# Side-chain substitutions in a minibinder for a bacterial thioesterase

The target is a bacterial thioesterase.

Target sequence: MPKIYQHSITVPNEAIDSNGHVNNIEYICWMLDAAIAHSNAQGWSSERYTKIGASWVVRSHHIEYILPAFANDEIVIYTWISSLHKIRSLRKYKFVRTHDQSVLVTAETNWVFFDFQRQRPRSVLPEISSAYEIVPEDEEP

Starting binder sequence: MRREVFFLYNGDDLAKVVIEHYVENGREMATVYIYFPDKPKPLISTATVKDDRFVARFRDDEGNSIYLLYRGGRIFVEIQPPH

The predicted pose of the binder on its target:
Amino acid sequence: MPKIYQHSITVPNEAIDSNGHVNNIEYICWMLDAAIAHSNAQGWSSERYTKIGASWVVRSHHIEYILPAFANDEIVIYTWISSLHKIRSLRKYKFVRTHDQSVLVTAETNWVFFDFQRQRPRSVLPEISSAYEIVPEDEEP
Amino acid sequence: MRREVFFLYNGDDLAKVVIEHYVENGREMATVYIYFPDKPKPLISTATVKDDRFVARFRDDEGNSIYLLYRGGRIFVEIQPPH
């Protein structure tokens, strides 16, 4: 049973900096792309969050750059929800280059569910938490 | 013309982000304002929008580089300290 969302990219030449490998900011862009794609696949689009007046706000993130990526590398970004309760969720990411199965990046984002009208954190709605199957640490890829 | 409001954390403090979307010379544009509670003026940056996506770049008065990534109604922020 797939609990883990897969998001595939091919590294474009535009992502390469003067050092000949992927600029670190591009990994963050791809993290956001993967998170959005997963949310959309689970039925939680930006429009749906807007209608309820609440959405996730980044509290913090941590990124480990293990190996560089190069133009035309094919990368699968695995992303999953590691925990989700009360006002927080923890999303994790693993970037794997397909041709040699190298782990390039691991990362995580701590999110806070935020009520925009009241301008403060709020409890996650059951319809949001039920949209995800939680992947505990001992089941991570 | 179109305005969106977001929030971001800076430590334990909450900053307000305002994004104004408009068209200029046939290009989709966004101007981003970041209001920090301890600063008298917002940081301001303008970016060209493509496919409802952009990256806005700022420099604060402490020398930090701030990158605001926008994707169709969601934001992600990266802050890089100076050397």

All structures and binding effects described here are computed predictions, and none has been measured in an experiment.

## Variant 1

With the starting binder as the reference, what do Leu14 to Ile, Ile75 to Leu and Phe76 to Tyr do? They are predicted to weaken binding greatly. No reliable complex emerges, so only the old contacts offer clues. Leu14 lies against the target's Phe114 and Ile75 is marginal, while Phe76 sits among the target's Ile28, Met31, Leu32 and Val58, a nonpolar setting that may not suit an added hydroxyl.

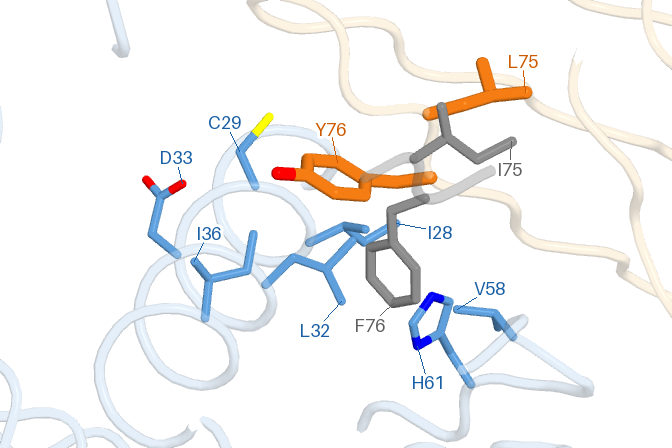
Phe76 to Tyr and Ile75 to Leu, with old side chains gray, new ones orange, and target residues including Ile28, Leu32 and Val58 blue. Only one of the repeated predictions is pictured each time, with dashes for its possible hydrogen bonds; some don't hold up in repeat predictions, and the text doesn't count them.

## Variant 2

What happens with Tyr9 to Trp and Gly72 to Tyr? Predicted affinity is much lower, and the binder's placement is uncertain. In the reference, Tyr9 on the first strand meets the target's Val57, Arg59 and Val112, and the loop backbone at Gly72 hydrogen-bonds to the target's Ser46. Extra bulk could disturb either site.

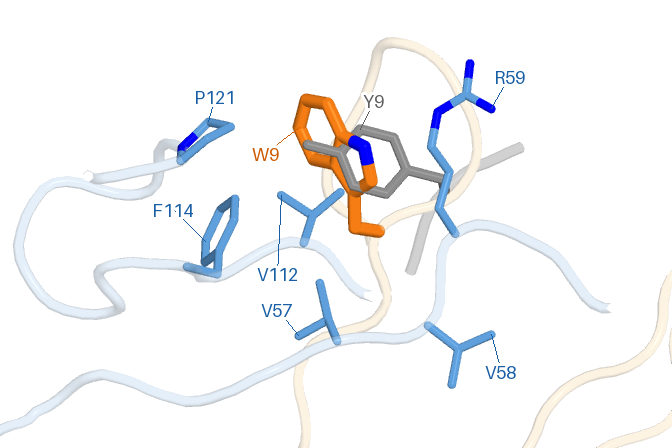
Tyr9 to Trp beside the target's Val57, Arg59 and Val112.

## Variant 3

How do Tyr9 to Leu and Arg71 to Asn fare? They are predicted to weaken binding sharply, leaving no dependable structure. Arg71 normally lies along the target's Leu32 and Ile36 and forms a salt bridge with its Asp33. Short, neutral asparagine probably cannot fill that role, though losing the Tyr9 ring may also matter.

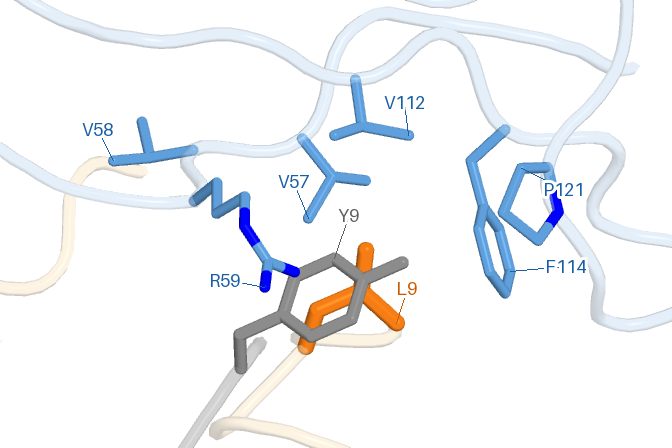
Tyr9 to Leu near the target's Val57, Arg59 and Val112.

## Variant 4

What follows from Leu8 to Gln and Glu78 to Lys? Predicted affinity is far lower, again without a trustworthy pose. In the reference, Leu8 only grazes the target's Val57, and Glu78 rests on the target's Ile25 and Ile28. These contacts do not reveal whether added polarity or reversed charge is responsible.

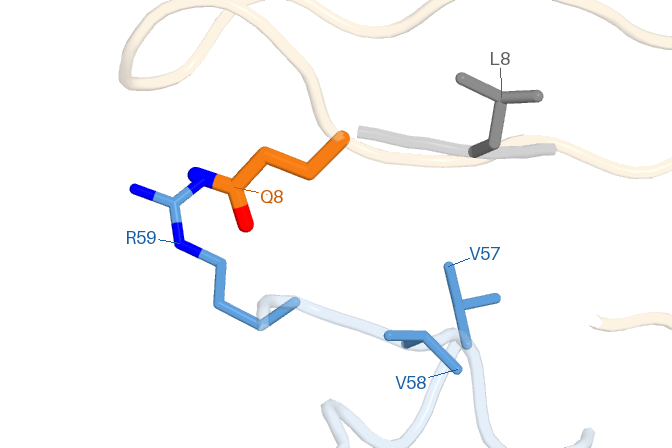
Leu8 to Gln, overlaid on the reference pose, near the target's Val57, Val58 and Arg59.

## Variant 5

What comes of Leu69 to Val, Arg74 to Phe and Phe76 to Met? Together they are predicted to strengthen binding greatly, and this variant becomes the reference.

All three are strand positions facing target helices. Val69 keeps the target's Ile28 and Cys29 and adds its Leu32. Phe74 gives up arginine's hydrogen bonds but lies against the target's Ile36, Ser46 and Tyr49. Flexible Met76 retains the target's Ile28, Leu32 and Val58 and reaches its Trp111. Elsewhere, Tyr9 shifts toward the target's Phe114 and Pro121, and Gly11 loses its backbone hydrogen bond to the target's Arg59. Better nonpolar fit is a plausible cause, though no single substitution can be credited.

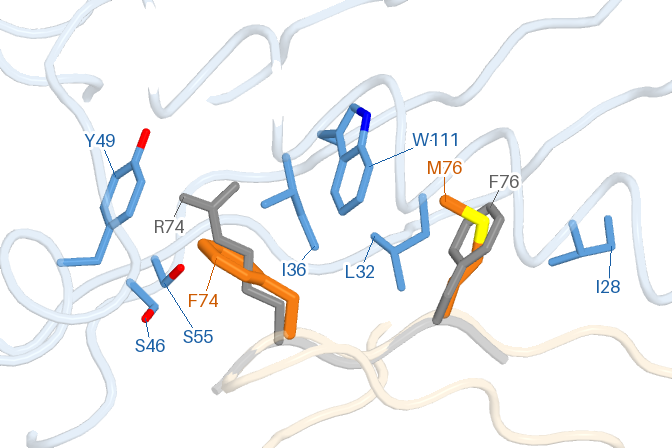
Phe76 to Met and Arg74 to Phe among the target's Ile28, Leu32, Ile36, Tyr49 and Trp111.

## Variant 6

How does the binder respond to Tyr9 to Arg and Phe74 to Ala? Its predicted affinity is much lower. Arg9 trades packing against the target's Phe114 and Pro121 for a place near the target's Arg59, where like charges probably repel. Ala74 still touches the target's Ile36 but falls short of its Ser46 and Tyr49.

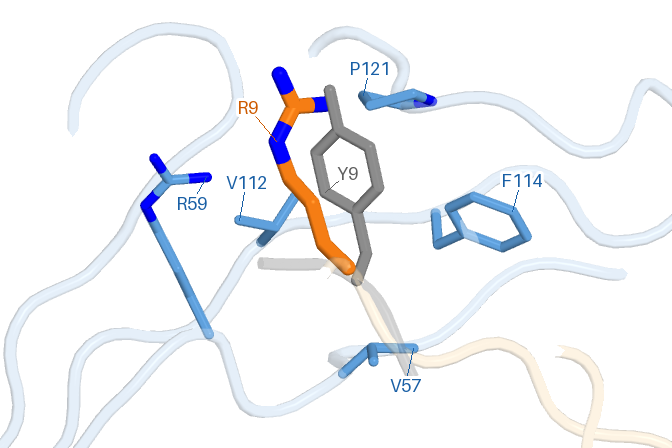
Tyr9 to Arg near the target's Arg59, Phe114 and Pro121.

## Variant 7

What about Phe7 to Met with Tyr9 to Trp? The pair is predicted to weaken binding substantially. Phe7 spans the target's Phe114, Phe116 and Gln119, of which methionine keeps only Phe114. Trp9 leaves that same target ring and meets the target's Arg59, Val112 and Pro121. Reduced aromatic packing may explain the loss.

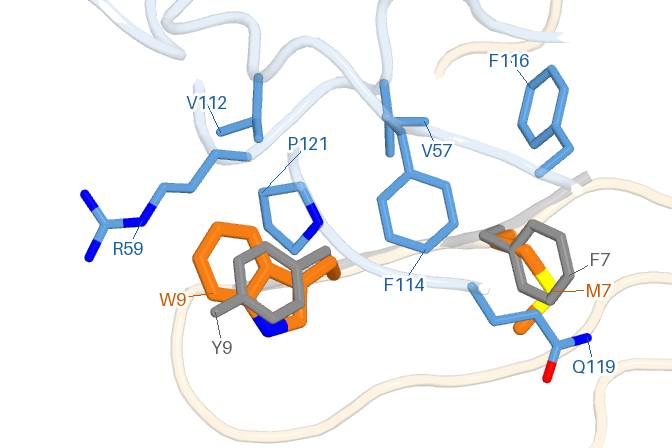
Tyr9 to Trp and Phe7 to Met beside the target's Arg59, Phe114, Phe116 and Pro121.

## Variant 8

Where do Phe6 to Leu and Arg53 to Lys lead? Predicted affinity is higher, and both substitutions enter the reference. Leu6 settles against the target's Phe116, which Phe6 only brushes, while Lys53 preserves the salt bridge to the target's Asp33. Met76 also gains contact with the target's Thr109. The benefit may come from closer packing with the charge pair intact.

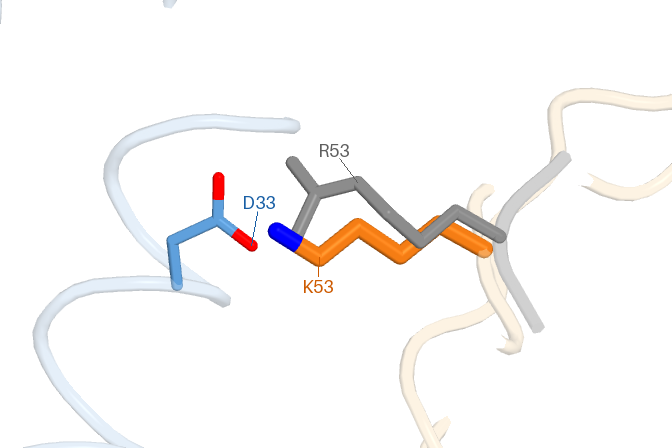
Arg53 to Lys beside the target's Asp33.

## Variant 9

What is the effect of Arg71 to Glu and Ile75 to Ala? Predicted affinity is about the same, so the reference stays. Glu71 still lies along the target's Leu32 and Ile36. It loses the salt bridge and brings a like charge near the target's Asp33, but hydrogen-bonds to that residue's backbone, which may partly compensate. Binder position 75 remains peripheral.

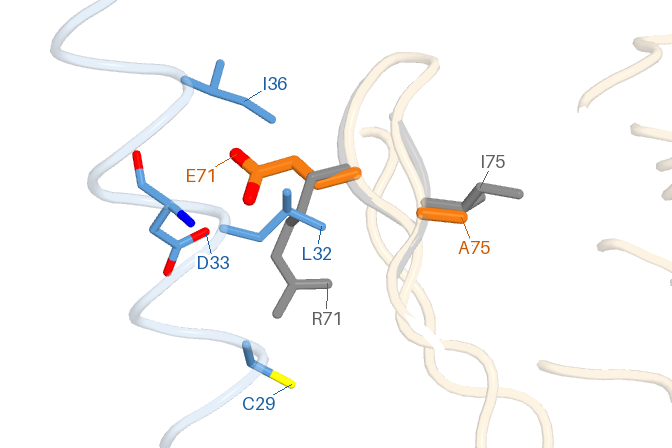
Arg71 to Glu and Ile75 to Ala with the target's Leu32, Asp33 and Ile36.

## Variant 10

How do Tyr67 to Ile and Phe74 to Trp compare with the reference? They are predicted to weaken binding. Ile67 keeps contact with the target's Ile25, and the larger Trp74 adds the target's Trp111. However, the binder's Lys53 loses its salt bridge and Glu78 leaves the target's Ile25, so a local gain may carry costs elsewhere.

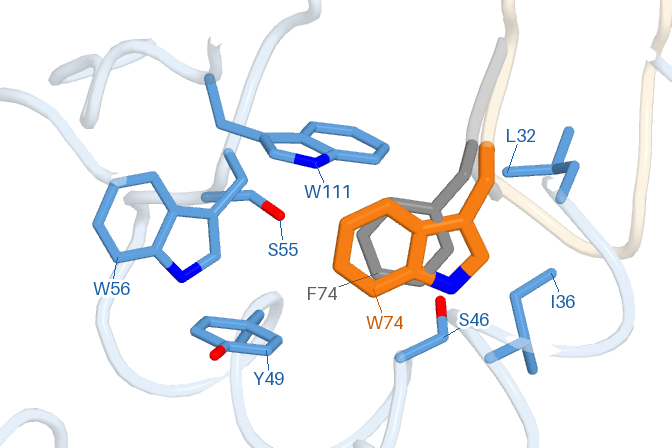
Phe74 to Trp among the target's Leu32, Ile36, Tyr49 and Trp111.

## Variant 11

What do Val5 to Ile and Leu6 to Phe bring? Predicted affinity is lower. Binder position 5 hardly reaches the target's Phe116 either way, but Phe6 loses leucine's hold on that ring, and the Lys53 salt bridge disappears too. This supports a preference for Leu6 without isolating it.

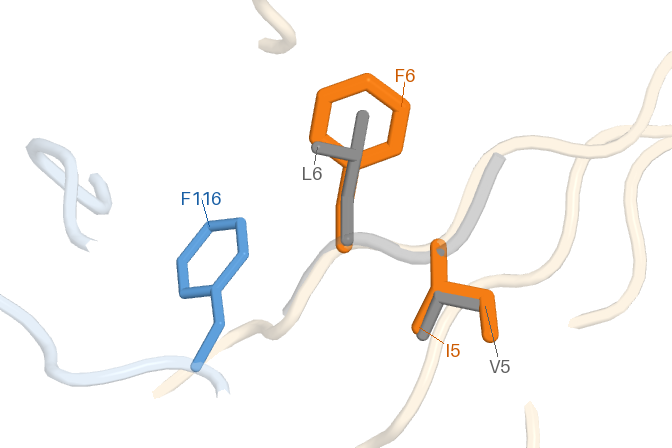
Leu6 to Phe and Val5 to Ile near the target's Phe116.

## Variant 12

What results from Asn10 to Ser and Glu78 to Ala? Predicted binding is essentially unchanged, and neither is kept. Binder position 10 has little contact to lose. Ala78 gives up a hydrogen bond to the target's His61 and most of the packing against its Ile25 and Ile28, suggesting that these contacts are dispensable here.

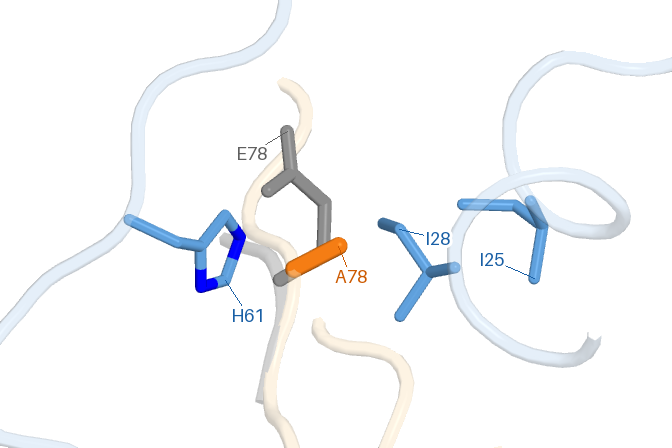
Glu78 to Ala beside the target's Ile25, Ile28 and His61.

## Variant 13

What happens with Phe7 to Trp and Leu8 to Phe? They are predicted to strengthen binding, making this the new reference. Trp7 keeps the target's Phe114, Phe116 and Gln119 and adds its Val57, while Phe8 only skims the surface. Tyr9 moves back to the target's Val57 and Arg59 and forms a backbone-to-backbone hydrogen bond with its Val58. Better pairing between binder and target strands may underlie the gain.

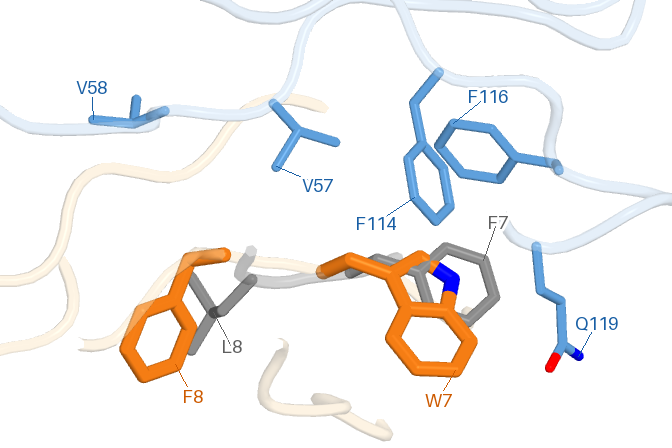
Phe7 to Trp and Leu8 to Phe by the target's Val57, Val58, Phe114 and Phe116.

## Variant 14

How do Trp7 to Phe and Met76 to Ala fare? Predicted affinity holds roughly level, and the reference stands. Phe7 reaches the same target residues as tryptophan, now including Val57. Ala76 largely withdraws from the target's Ile28 and Leu32, and the contacts do not explain why that is tolerated.

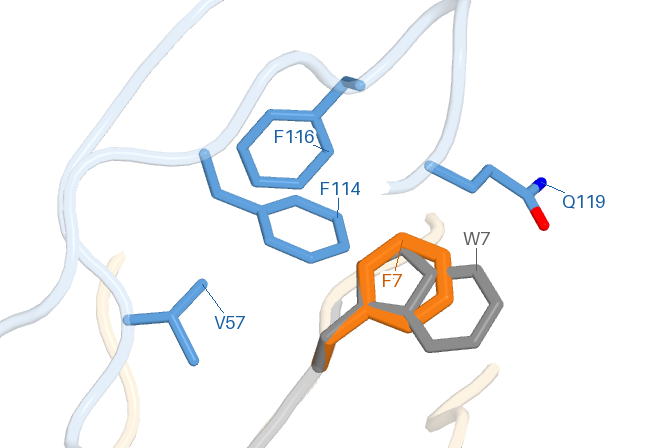
Trp7 to Phe beside the target's Val57, Phe114, Phe116 and Gln119.

## Variant 15

What if Trp7 to Phe comes with Asn10 to His? Predicted binding is much the same, so neither is adopted. Either ring at binder position 7 covers the same patch, and neither asparagine nor histidine at position 10 makes lasting contact with the target.

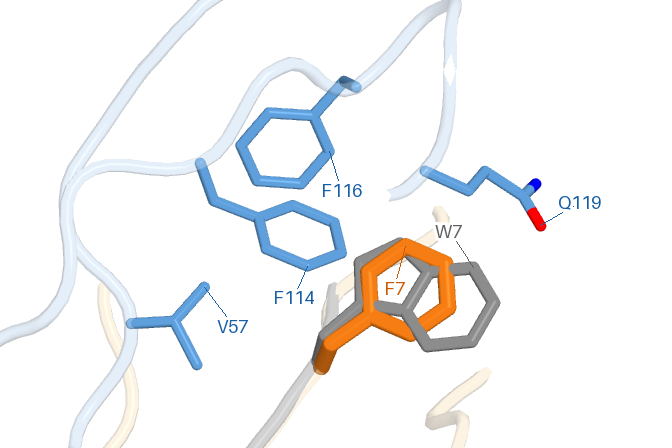
Trp7 to Phe with the target's Val57, Phe114, Phe116 and Gln119.

## Variant 16

What follows from Gly11 to Gln, Val55 to Trp and Arg71 to Lys? Predicted affinity is lower. Gln11 keeps a backbone hydrogen bond to the target's Arg59, present again in the reference. Trp55 presses against the target's Ile25 and Cys29, while Lys71 keeps its salt bridge but leaves that cysteine. Phe74 loses the target's Leu32 and Glu78 the target's Ile25, so the added bulk may displace neighbors.

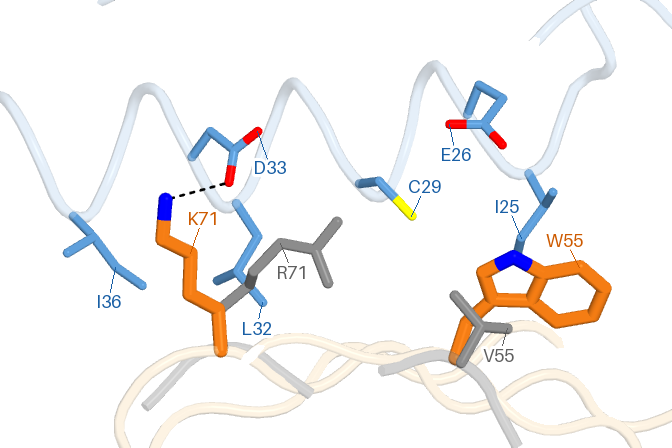
Arg71 to Lys and Val55 to Trp near the target's Ile25, Cys29 and Asp33.

## Variant 17

What does Trp7 to Phe do alongside Thr46 to Lys? Predicted affinity shows no clear change, and the reference remains. Phe7 again keeps tryptophan's contacts, and binder position 46 has no stable partner on the target. The repeated tolerance of Phe7 hints that Phe8 contributes to the gain in variant 13, although it is never tested alone.

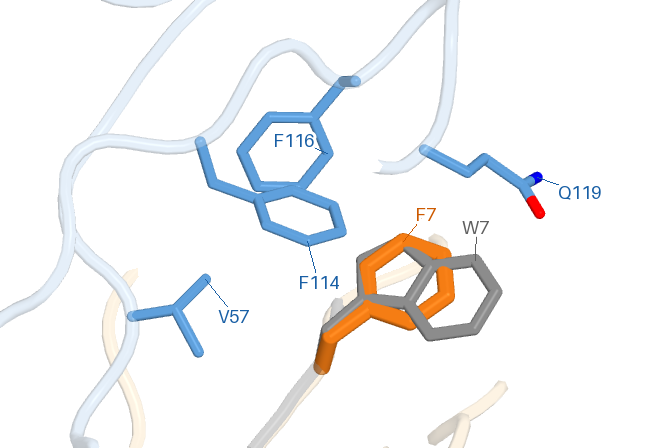
Trp7 to Phe near the target's Val57, Phe114, Phe116 and Gln119.

## Variant 18

Where do Gly11 to Gln, Val69 to Phe and Gly72 to Arg lead? They are predicted to weaken binding. Both loop positions keep their backbone hydrogen bonds, and Phe69 adds the target's Ile25. As in variant 16, Phe74 loses the target's Leu32 and Glu78 the target's Ile25. Crowding at this helix is plausible, but the two variants also share Gln11.

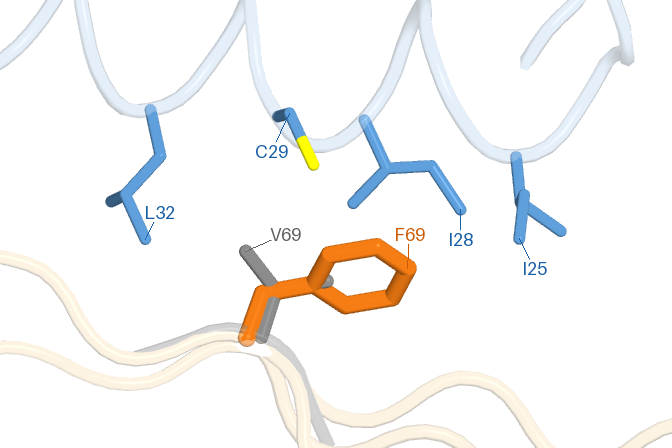
Val69 to Phe among the target's Ile25, Ile28, Cys29 and Leu32.

## Variant 19

How does the binder respond to Gly11 to Asp and Ile75 to Lys? Its predicted affinity is far lower. Asp11 keeps the backbone bond to the target's Arg59, and Lys75 brings a charge to the fringe of the target's nonpolar Leu32, Val57 and Val58. The binder's first strand appears to loosen: Leu6 leaves the target's Phe116, Trp7 leaves the target's Val57, and Tyr9 loses its backbone pairing.

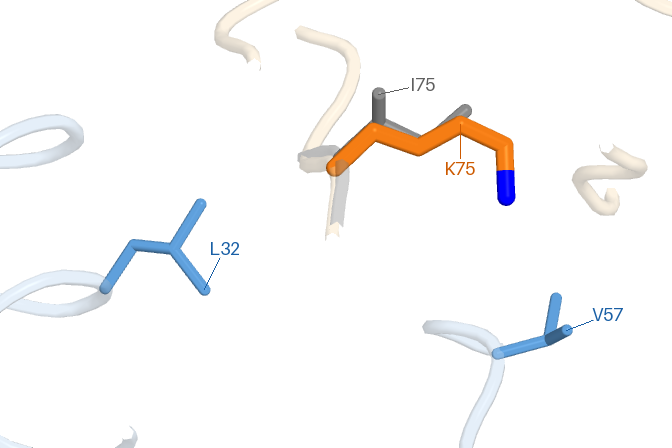
Ile75 to Lys near the target's Leu32 and Val57.

## What this target wants from a binder

Variant 13 is the best overall, with much higher predicted affinity than the start and a confidently modelled interface. It carries Leu6, Trp7, Phe8, Lys53, Val69, Phe74 and Met76.

Final binder sequence: MRREVLWFYNGDDLAKVVIEHYVENGREMATVYIYFPDKPKPLISTATVKDDKFVARFRDDEGNSIYLVYRGGFIMVEIQPPH

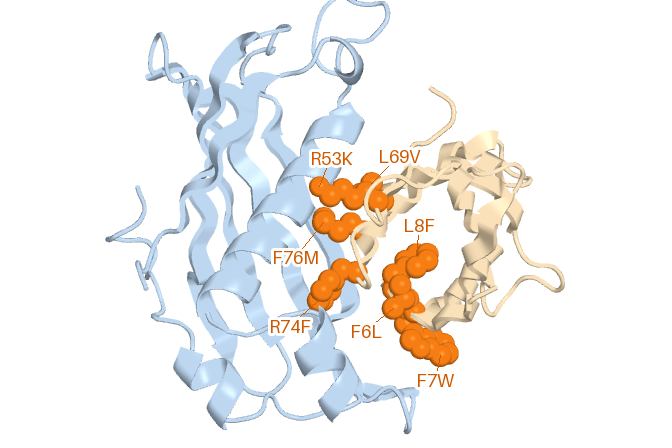
The final complex, with the target pale blue, the binder pale orange and side chains that differ from the start as orange spheres.

Along the target's strands and adjoining loop, the predictions favor Leu6 against the target's Phe116, Trp or Phe at position 7 over its Phe114 and Phe116, and Tyr9 paired with the backbone of its Val58. The binder's Gly11 backbone and Asp12 carboxylate engage the target's Arg59.

Along the helices, they favor compact Val69 and aromatic Phe74 against the nonpolar surface formed by the target's Ile28, Leu32, Ile36 and Tyr49. Met76 fits here too, although alanine is tolerated in one variant. Lys53 and Arg71 pair with the target's Asp33, though the charge at position 71 appears negotiable.

The predictions disfavor variants that replace Tyr9, put a positive charge beside the target's Arg59 or at binder positions 75 or 78, change Phe74 to Ala or Trp, or add large rings at binder positions 55 or 69. Because every variant combines substitutions, each of these preferences is an inference.